A glutamate stands out from a helix of the target, the ribonuclease P protein component from Eubacteriales, placing a negative charge beside a patch of leucines. The binder set against this site is a nanobody of 113 residues. Every structure and every shift in binding described here is computed, not measured.

Target sequence: MNKALRLTNSASFNYIYRNGTALSSPILVLFYVKAAGLKFGVSVSKKVGGSVARNKAKRRIREAIRKILPRLGGNYNYVISAREGIADASFDDILGALLSLFEKAGHLKA

Starting nanobody: DVQLVESGGGLVQPGGSLRLSCAASESLSFTDLLAWYRQGPGEQRELVAVITYGGVALYADSVKGRFTISRDNAKNMVYLLMSNLRPEDTAVYYCNRIGRSPWGQGTQVTVSS

In silico complex, binder last:
């Protein structure tokens, strides 16, 4: 995922947590707010495991975002929060969960 | 529980086309993503295409531009139109909801040069 698309500070994450819409699945939560551009933050629960496991989860979530990105219109800031169940999920499960949450939000373009 | 049955496979020459069908035994949830997978000889099953209830599709890089997934929610059907087939597309093709078991018998596609 392009670094220019990343949220870079805790204040931006906290703003989205406090003010955004949240949609849940068993392994992910999608938070979003309207914004001038398009940014993504990724957060992984400490319940997932140690730093190696959590970094693996972050990389896989960012790869799923990259695959979905051509179907997103922009003008939102997102946080994708991984729940502990992600440790047992395949990449396909992560991609499917995230795609479903973006569709539920109404943010996918044809 | 929902049963998914694949059909439409066969033997085809390189460059040919096939249309696979997948029939669901009952109406699917708005949240159920439907997918085609394939498993070649000695390989792991891999995701080929996925489609949302609203018709938004994603494809594996290896089939992008050649395969088209579609769904007919009223008929509980999912399709995979395969064009410009190559020998490496030879596999058993399976239809399922993302992350679900069990798997059907699949439908064999053989692309022979």
């Amino acid at each position: 995922m392009n670094k220019a698309l990343r949220l870079t500070n805790s204040a931006s994450f906290n703003y989205i947590y406090r003010n955004g819409t949240a949609l849940s699945s068993p392994i992910l939560v999608l938070f979003y707010v309207k914004a001038a551009g398009l940014k993504f933050g990724v957060s992984v629960s400490k319940k997932v495991g140690g730093s190696v496991a959590r970094n693996k989860a972050k990389r896989r979530i960012r790869e799923a975002i990259r695959k979905i990105l051509p179907r997103l219109g922009g003008n939102y800031n997102y946080v994708i929060s991984a729940r502990e169940g992600i440790a047992d999920a395949s990449f396909d499960d992560i991609l499917g969960a995230l795609l479903s949450l973006f569709e539920k939000a109404g943010h996918l373009k044809a | 529980d929902v049963q998914l049955v694949e059909s439409g496979g066969g033997l085809v020459q390189p460059g040919g086309s096939l249309r696979l069908s997948c029939a669901a035994s009952e109406s699917l949830s708005f949240t159920d993503l439907l997918a085609w997978y394939r498993q070649g000889p000695g390989e792991q099953r891999e995701l080929v295409a996925v489609i949302t209830y609203g018709g938004v599709a994603l494809y594996a890089d290896s089939v992008k531009g050649r395969f088209t997934i579609s769904r007919d929610n009223a008929k509980n059907m999912v399709y995979l139109l395969m064009s410009n087939l190559r020998p490496e597309d030879t596999a058993v093709y399976y239809c399922n909801r993302i992350g679900r078991s069990p798997w059907g018998q699949g439908t064999q596609v053989t692309v022979s040069s």

Residues are numbered sequentially along each chain, without an antibody numbering scheme. The glutamate is target E103, and in the starting model the binder's CDR2 loop hydrogen bonds to it through T52 and the backbone of G54. Binder L33, V50, T52 and L58 gather around target L99, while I98 in CDR3 lies against target D92 and G96. Each variant is made from the best design so far, the incumbent, and compared with it.

Q: Do L to Y at position 33, A to V at position 57 and L to P at position 58 help or harm binding?

A: They harm it badly, by prediction. In the incumbent, binder L33 in CDR1 rests on target G96, L99 and S100, the backbone of binder A57 hydrogen bonds to target R71, and binder L58 meets target L99. The variant has no reliable placement. Tyrosine may crowd the helix, or proline may distort CDR2, but their effects cannot be separated.

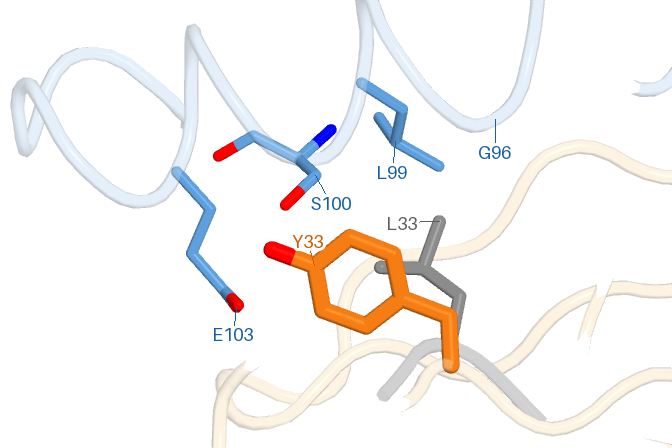
L to Y at position 33, overlaid on the earlier pose, with the old side chain gray, the new one orange and target G96, L99, S100 and E103 blue. These views use one predicted model apiece and draw its polar contacts as dashes; the text goes by what most predictions agree on, which may be fewer bonds.

Q: Would T to S at position 52 with V to T at position 56 count as affinity maturation?

A: No, predicted affinity erodes sharply. Binder T52 touches target L99 as well as bonding to E103, and binder V56 lies against target R71 and L108. Serine drops a methyl group and threonine trades one for a hydroxyl, so lost nonpolar contact may be why the model cannot settle on a complex.

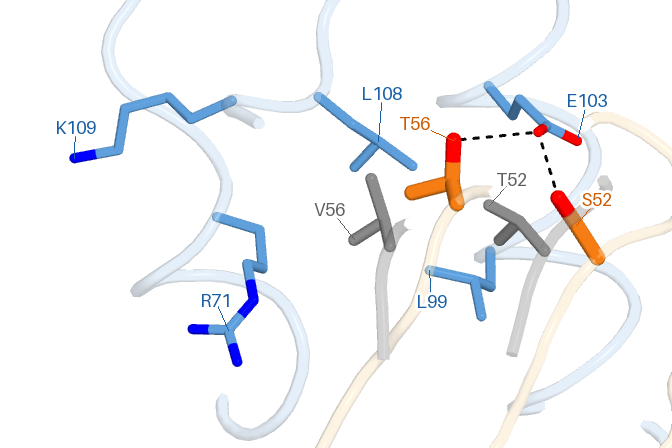
T to S at position 52 and V to T at position 56, near target R71, L99, E103 and L108.

Q: What are G to R at position 54 and R to K at position 100 likely to do to binding?

A: Likely enhance it, the model says, and both swaps enter the incumbent. Binder R54 keeps the backbone hydrogen bond to target E103 and now also leans against that residue, where a positive side chain plausibly suits the acid. Binder position 100 makes no lasting contact before or after. The contacts point to position 54, though neither swap is tested alone.

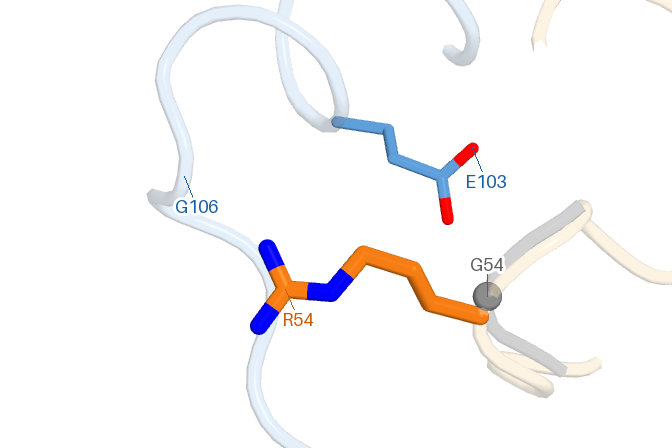
G to R at position 54, with target E103 and G106.

Q: Do Y to W at position 53 and L to N at position 58 leave binding unchanged?

A: No, predicted binding drops steeply. Binder Y53 only grazes target E103, whereas binder L58 sits against target I68 and L99. Polar asparagine would be a poor partner for those hydrocarbon side chains, but this remains an inference, since the variant yields no dependable structure.

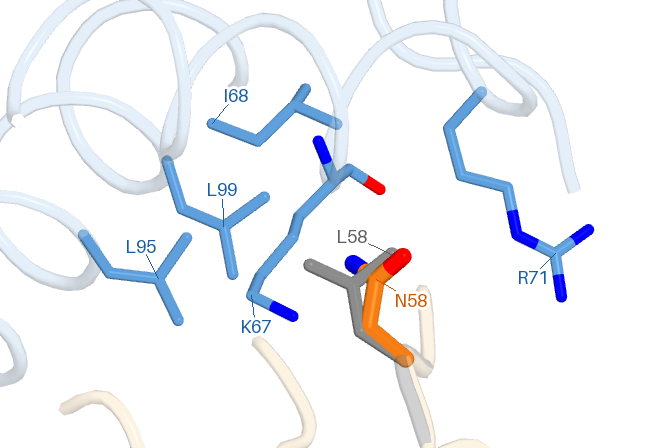
L to N at position 58, overlaid on the earlier pose beside target I68, R71, L95 and L99.

Q: Can the variant with T to Q at position 52 and V to I at position 56 out-bind the incumbent?

A: No, it is computed to fall far short. Both swaps lengthen compact CDR2 side chains, one lying on target L99 and E103, the other on target R71 and L108. The new contacts cannot be read with confidence, but there may be little spare room here.

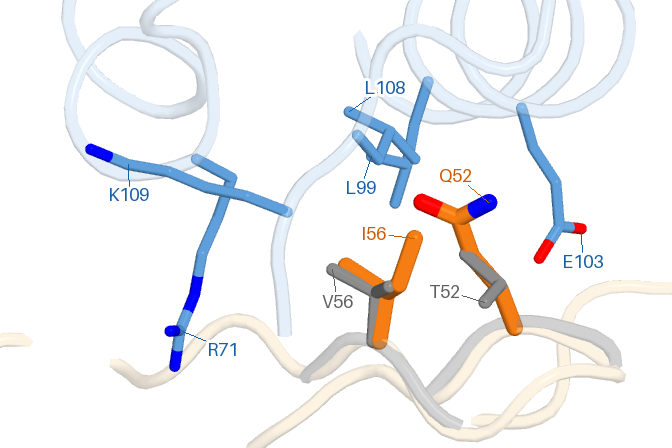
T to Q at position 52 and V to I at position 56, overlaid on the earlier pose near target R71, L99, E103 and L108.

Q: Plainly, do V to W at position 50, Y to N at position 53 and I to K at position 98 help or harm?

A: They do great harm to predicted binding. Binder V50 touches target L99, while binder Y53 brushes target E103 and binder I98 skims target D92 and G96. No trustworthy arrangement emerges afterward. Tryptophan could be too large for the valine's space, although either other swap could share the blame.

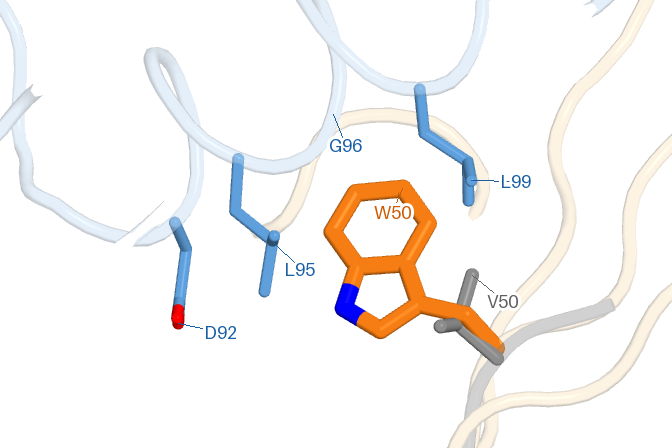
V to W at position 50, with target D92, L95, G96 and L99.

Q: Would L to F at position 58 with I to L at position 98 mature affinity?

A: No, modelled affinity is much lower. Binder F58 keeps target I68 and L99 and adds R71, and binder L98 settles onto target G96. However, binder V50 and T52 both lose their hold on target L99. The larger ring may lever CDR2 away from that leucine, so a local gain can come with losses elsewhere.

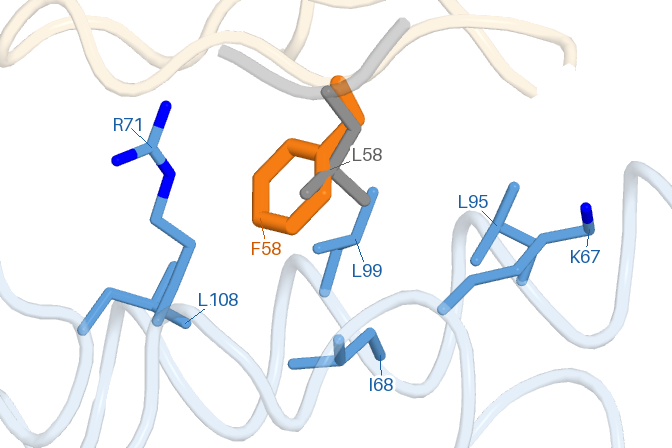
L to F at position 58, with target I68, R71, L95 and L99.

Q: What is the likely effect of T to D at position 31 and L to V at position 33?

A: Stronger binding is predicted, and this CDR1 pair is carried forward. Binder T31 hardly reaches target S100, but D31 makes a backbone hydrogen bond to it and a salt bridge with target K104. At binder position 33, contact shifts from target G96 and L99 to L99 and S100. Both the charge pairing and the smaller side chain may help seat the loop.

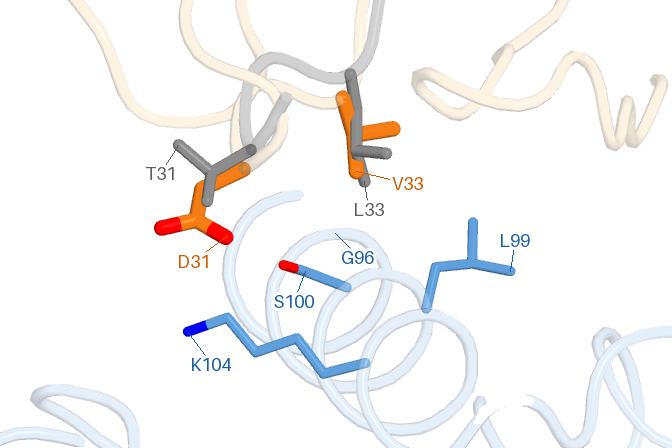
T to D at position 31 and L to V at position 33, with target G96, L99, S100 and K104.

Q: Do R to L at position 54 and L to I at position 58 leave binding where it is?

A: Yes, it is predicted to be about the same, so the incumbent stays. Binder L54 retains the backbone bond and packing with target E103, and binder I58 still covers target I68 and L99. This suggests that position 54 can do without a positive charge and that position 58 accepts a similarly sized aliphatic residue.

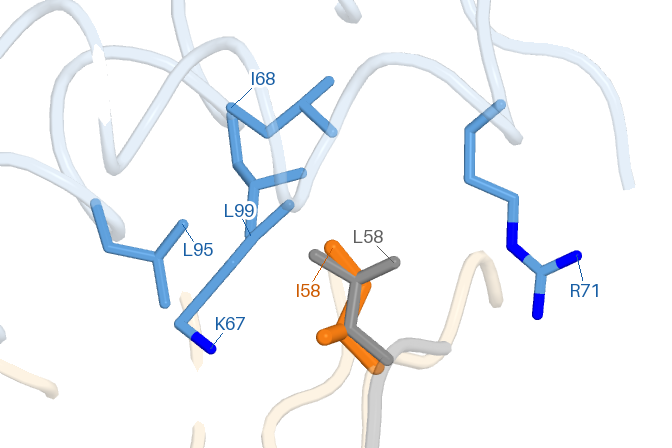
L to I at position 58, with target I68, R71, L95 and L99.

Q: Can V to M at position 56 with I to H at position 98 beat the incumbent?

A: No, its predicted binding is far weaker. Binder V56 fits against target R71 and L108, and binder I98 against target G96, but the variant's position is uncertain. Methionine may be too long for the first spot, or histidine too polar for the second.

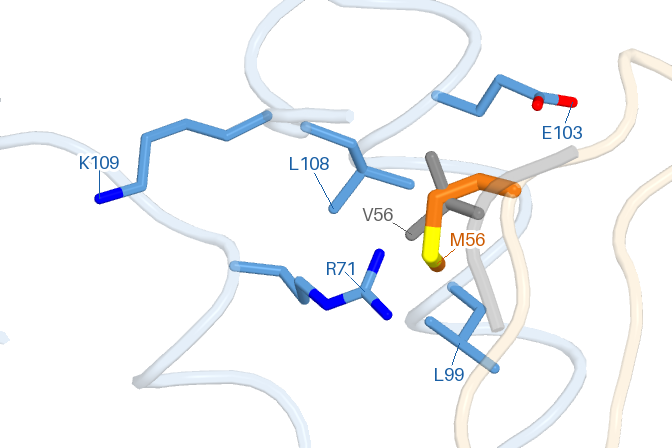
V to M at position 56, with target R71, L99, E103 and L108.

Q: Is binding helped or harmed by T to I at position 52, G to R at position 55 and L to M at position 58?

A: Severely harmed, in the calculation. Isoleucine lacks the hydroxyl that binder T52 can offer target E103. Arginine adds bulk where binder G55 just brushes that glutamate, and methionine replaces the leucine on target I68 and L99. Without a credible docked structure, all three remain suspects.

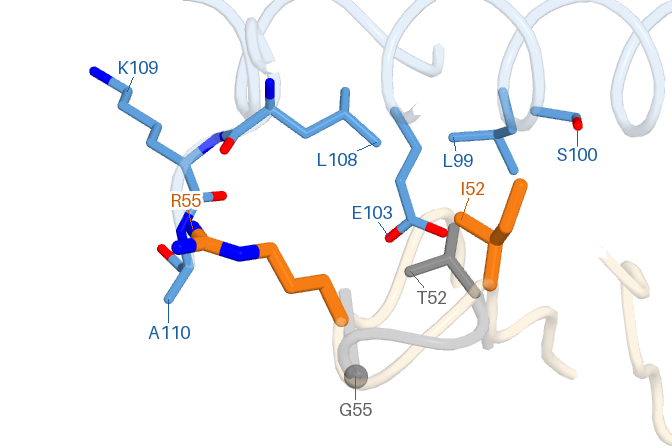
T to I at position 52 and G to R at position 55, overlaid on the earlier pose near target L99, E103 and L108.

Q: Are Y to E at position 53 and G to N at position 55 an affinity-maturing pair?

A: No, they are expected to erode affinity heavily. In the incumbent, binder Y53 makes a backbone hydrogen bond to target E103. Binder E53 instead brings a negative charge close to it, and binder N55 loses the glycine's faint contact. Repulsion is a plausible cause, though losing glycine's flexibility could also strain the loop.

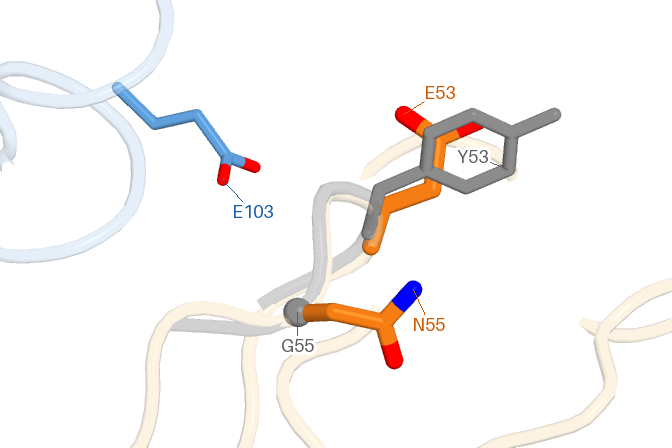
Y to E at position 53 and G to N at position 55, with target E103.

Q: What is Y to W at position 53 likely to do by itself?

A: Likely nothing, by prediction, and it is not adopted here. Either aromatic residue bonds to target E103 through the backbone, so the ring's identity seems to matter little. This casts suspicion on asparagine at binder position 58 in the earlier pairing, although the incumbent has since changed.

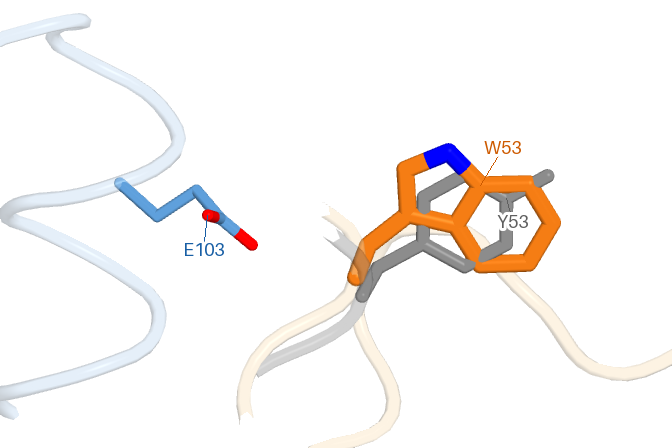
Y to W at position 53, with target E103.

Q: Does I to L at position 98 leave binding unchanged?

A: No, predicted binding goes up, making this the incumbent. Binder I98 touches only target G96, whereas L98 spreads across target D92, L95 and G96, probably because leucine branches farther from the backbone. Binder framework residue Y37 gains packing and a hydrogen bond with target D92, and binder D31 gains a hydrogen bond to target S100. In exchange, binder V33 leaves target S100 and binder L47 leaves target D92. The result implicates phenylalanine at position 58 in the earlier variant containing this swap.

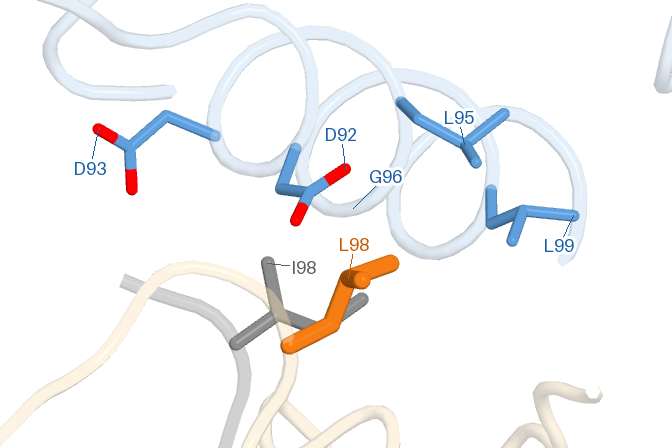
I to L at position 98, with target D92, L95 and G96.

Q: Can a variant with L to M at position 34, Y to W at position 53 and R to K at position 54 out-bind the incumbent?

A: Yes, in the model it can, and all three swaps are kept. Binder W53 and K54 repeat their predecessors' contacts with target E103, and position 34 has no stable target contact either way. Elsewhere, binder K100 gains a salt bridge with target D93. That may contribute, but contacts at the swapped positions do not explain the gain.

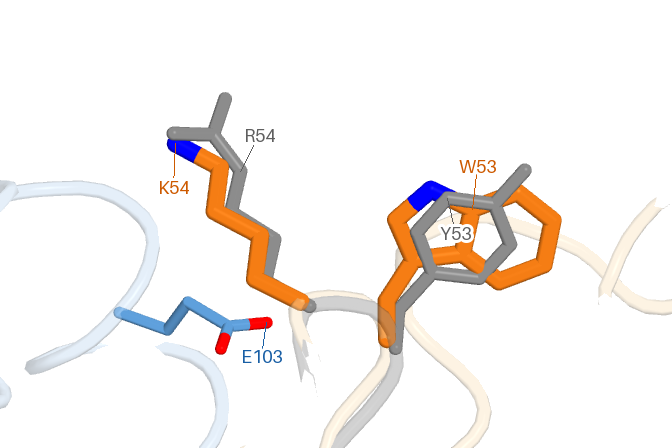
R to K at position 54 and Y to W at position 53, with target E103.

Q: Does V to D at position 56 help or harm?

A: It harms predicted binding greatly. Binder V56 lies against target R71 and L108, and with aspartate no convincing complex forms. Although an acid might pair with arginine, this spot appears to need nonpolar contact, and nearby target E103 could repel the new charge.

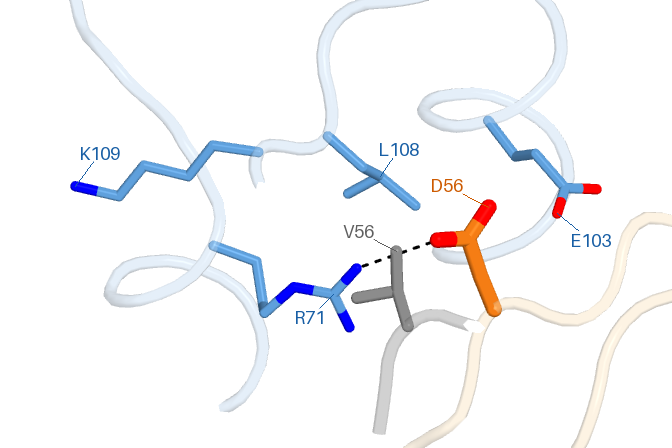
V to D at position 56, with target R71, E103, L108 and K109.

Q: Would A to S at position 57 be considered affinity-maturing?

A: No, computed affinity stays flat, and alanine remains. Both residues hydrogen bond to target R71 through the backbone, which presumably leaves the added hydroxyl little to contribute.

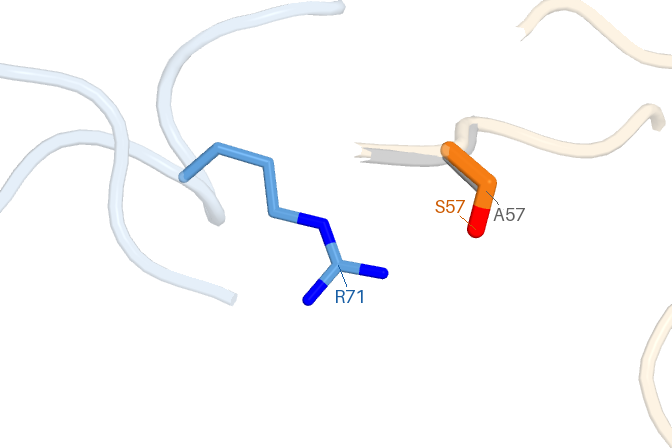
A to S at position 57, with target R71.

The best design overall carries D31, V33, M34, W53, K54, L98 and K100. It is predicted to bind far better than the starting nanobody, and its interface is modelled with confidence.

Final nanobody: DVQLVESGGGLVQPGGSLRLSCAASESLSFDDVMAWYRQGPGEQRELVAVITWKGVALYADSVKGRFTISRDNAKNMVYLLMSNLRPEDTAVYYCNRLGKSPWGQGTQVTVSS

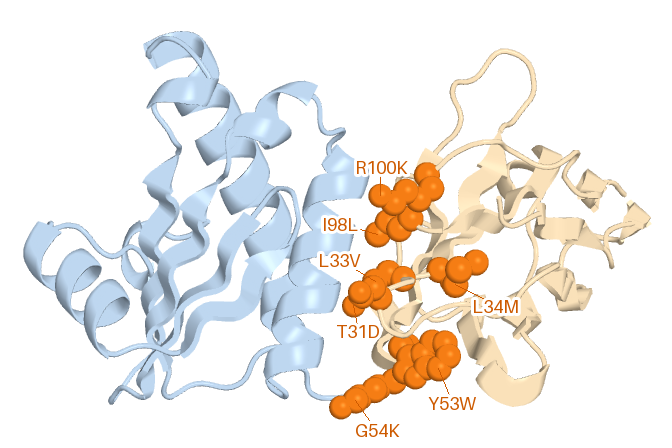
The whole final complex, with the target pale blue, the binder pale orange and side chains that differ from the start as orange spheres.

For this target, the predictions favor a compact, largely nonpolar center. Binder V33, T52 and L58 surround target L99, with T52 also bonding to target E103 and binder V56 covering target R71 and L108. Threonine at 52 and valine at 56 are the safest choices, since every variant replacing either fares far worse, though only aspartate at 56 is tested alone. Position 58 appears to want leucine or isoleucine, and position 98 prefers leucine against target D92, L95 and G96.

Binder positions 53, 54 and 57 bond through the backbone and allow more freedom: tyrosine or tryptophan at 53, lysine, arginine or perhaps leucine at 54, and alanine or serine at 57. Around the edge, the favored design pairs binder D31 with target S100, binder Y37 with target D92, and binder K100 with target D93. The predictions argue against acidic side chains near target E103, and against bulky or strongly polar replacements around target L99 and L108.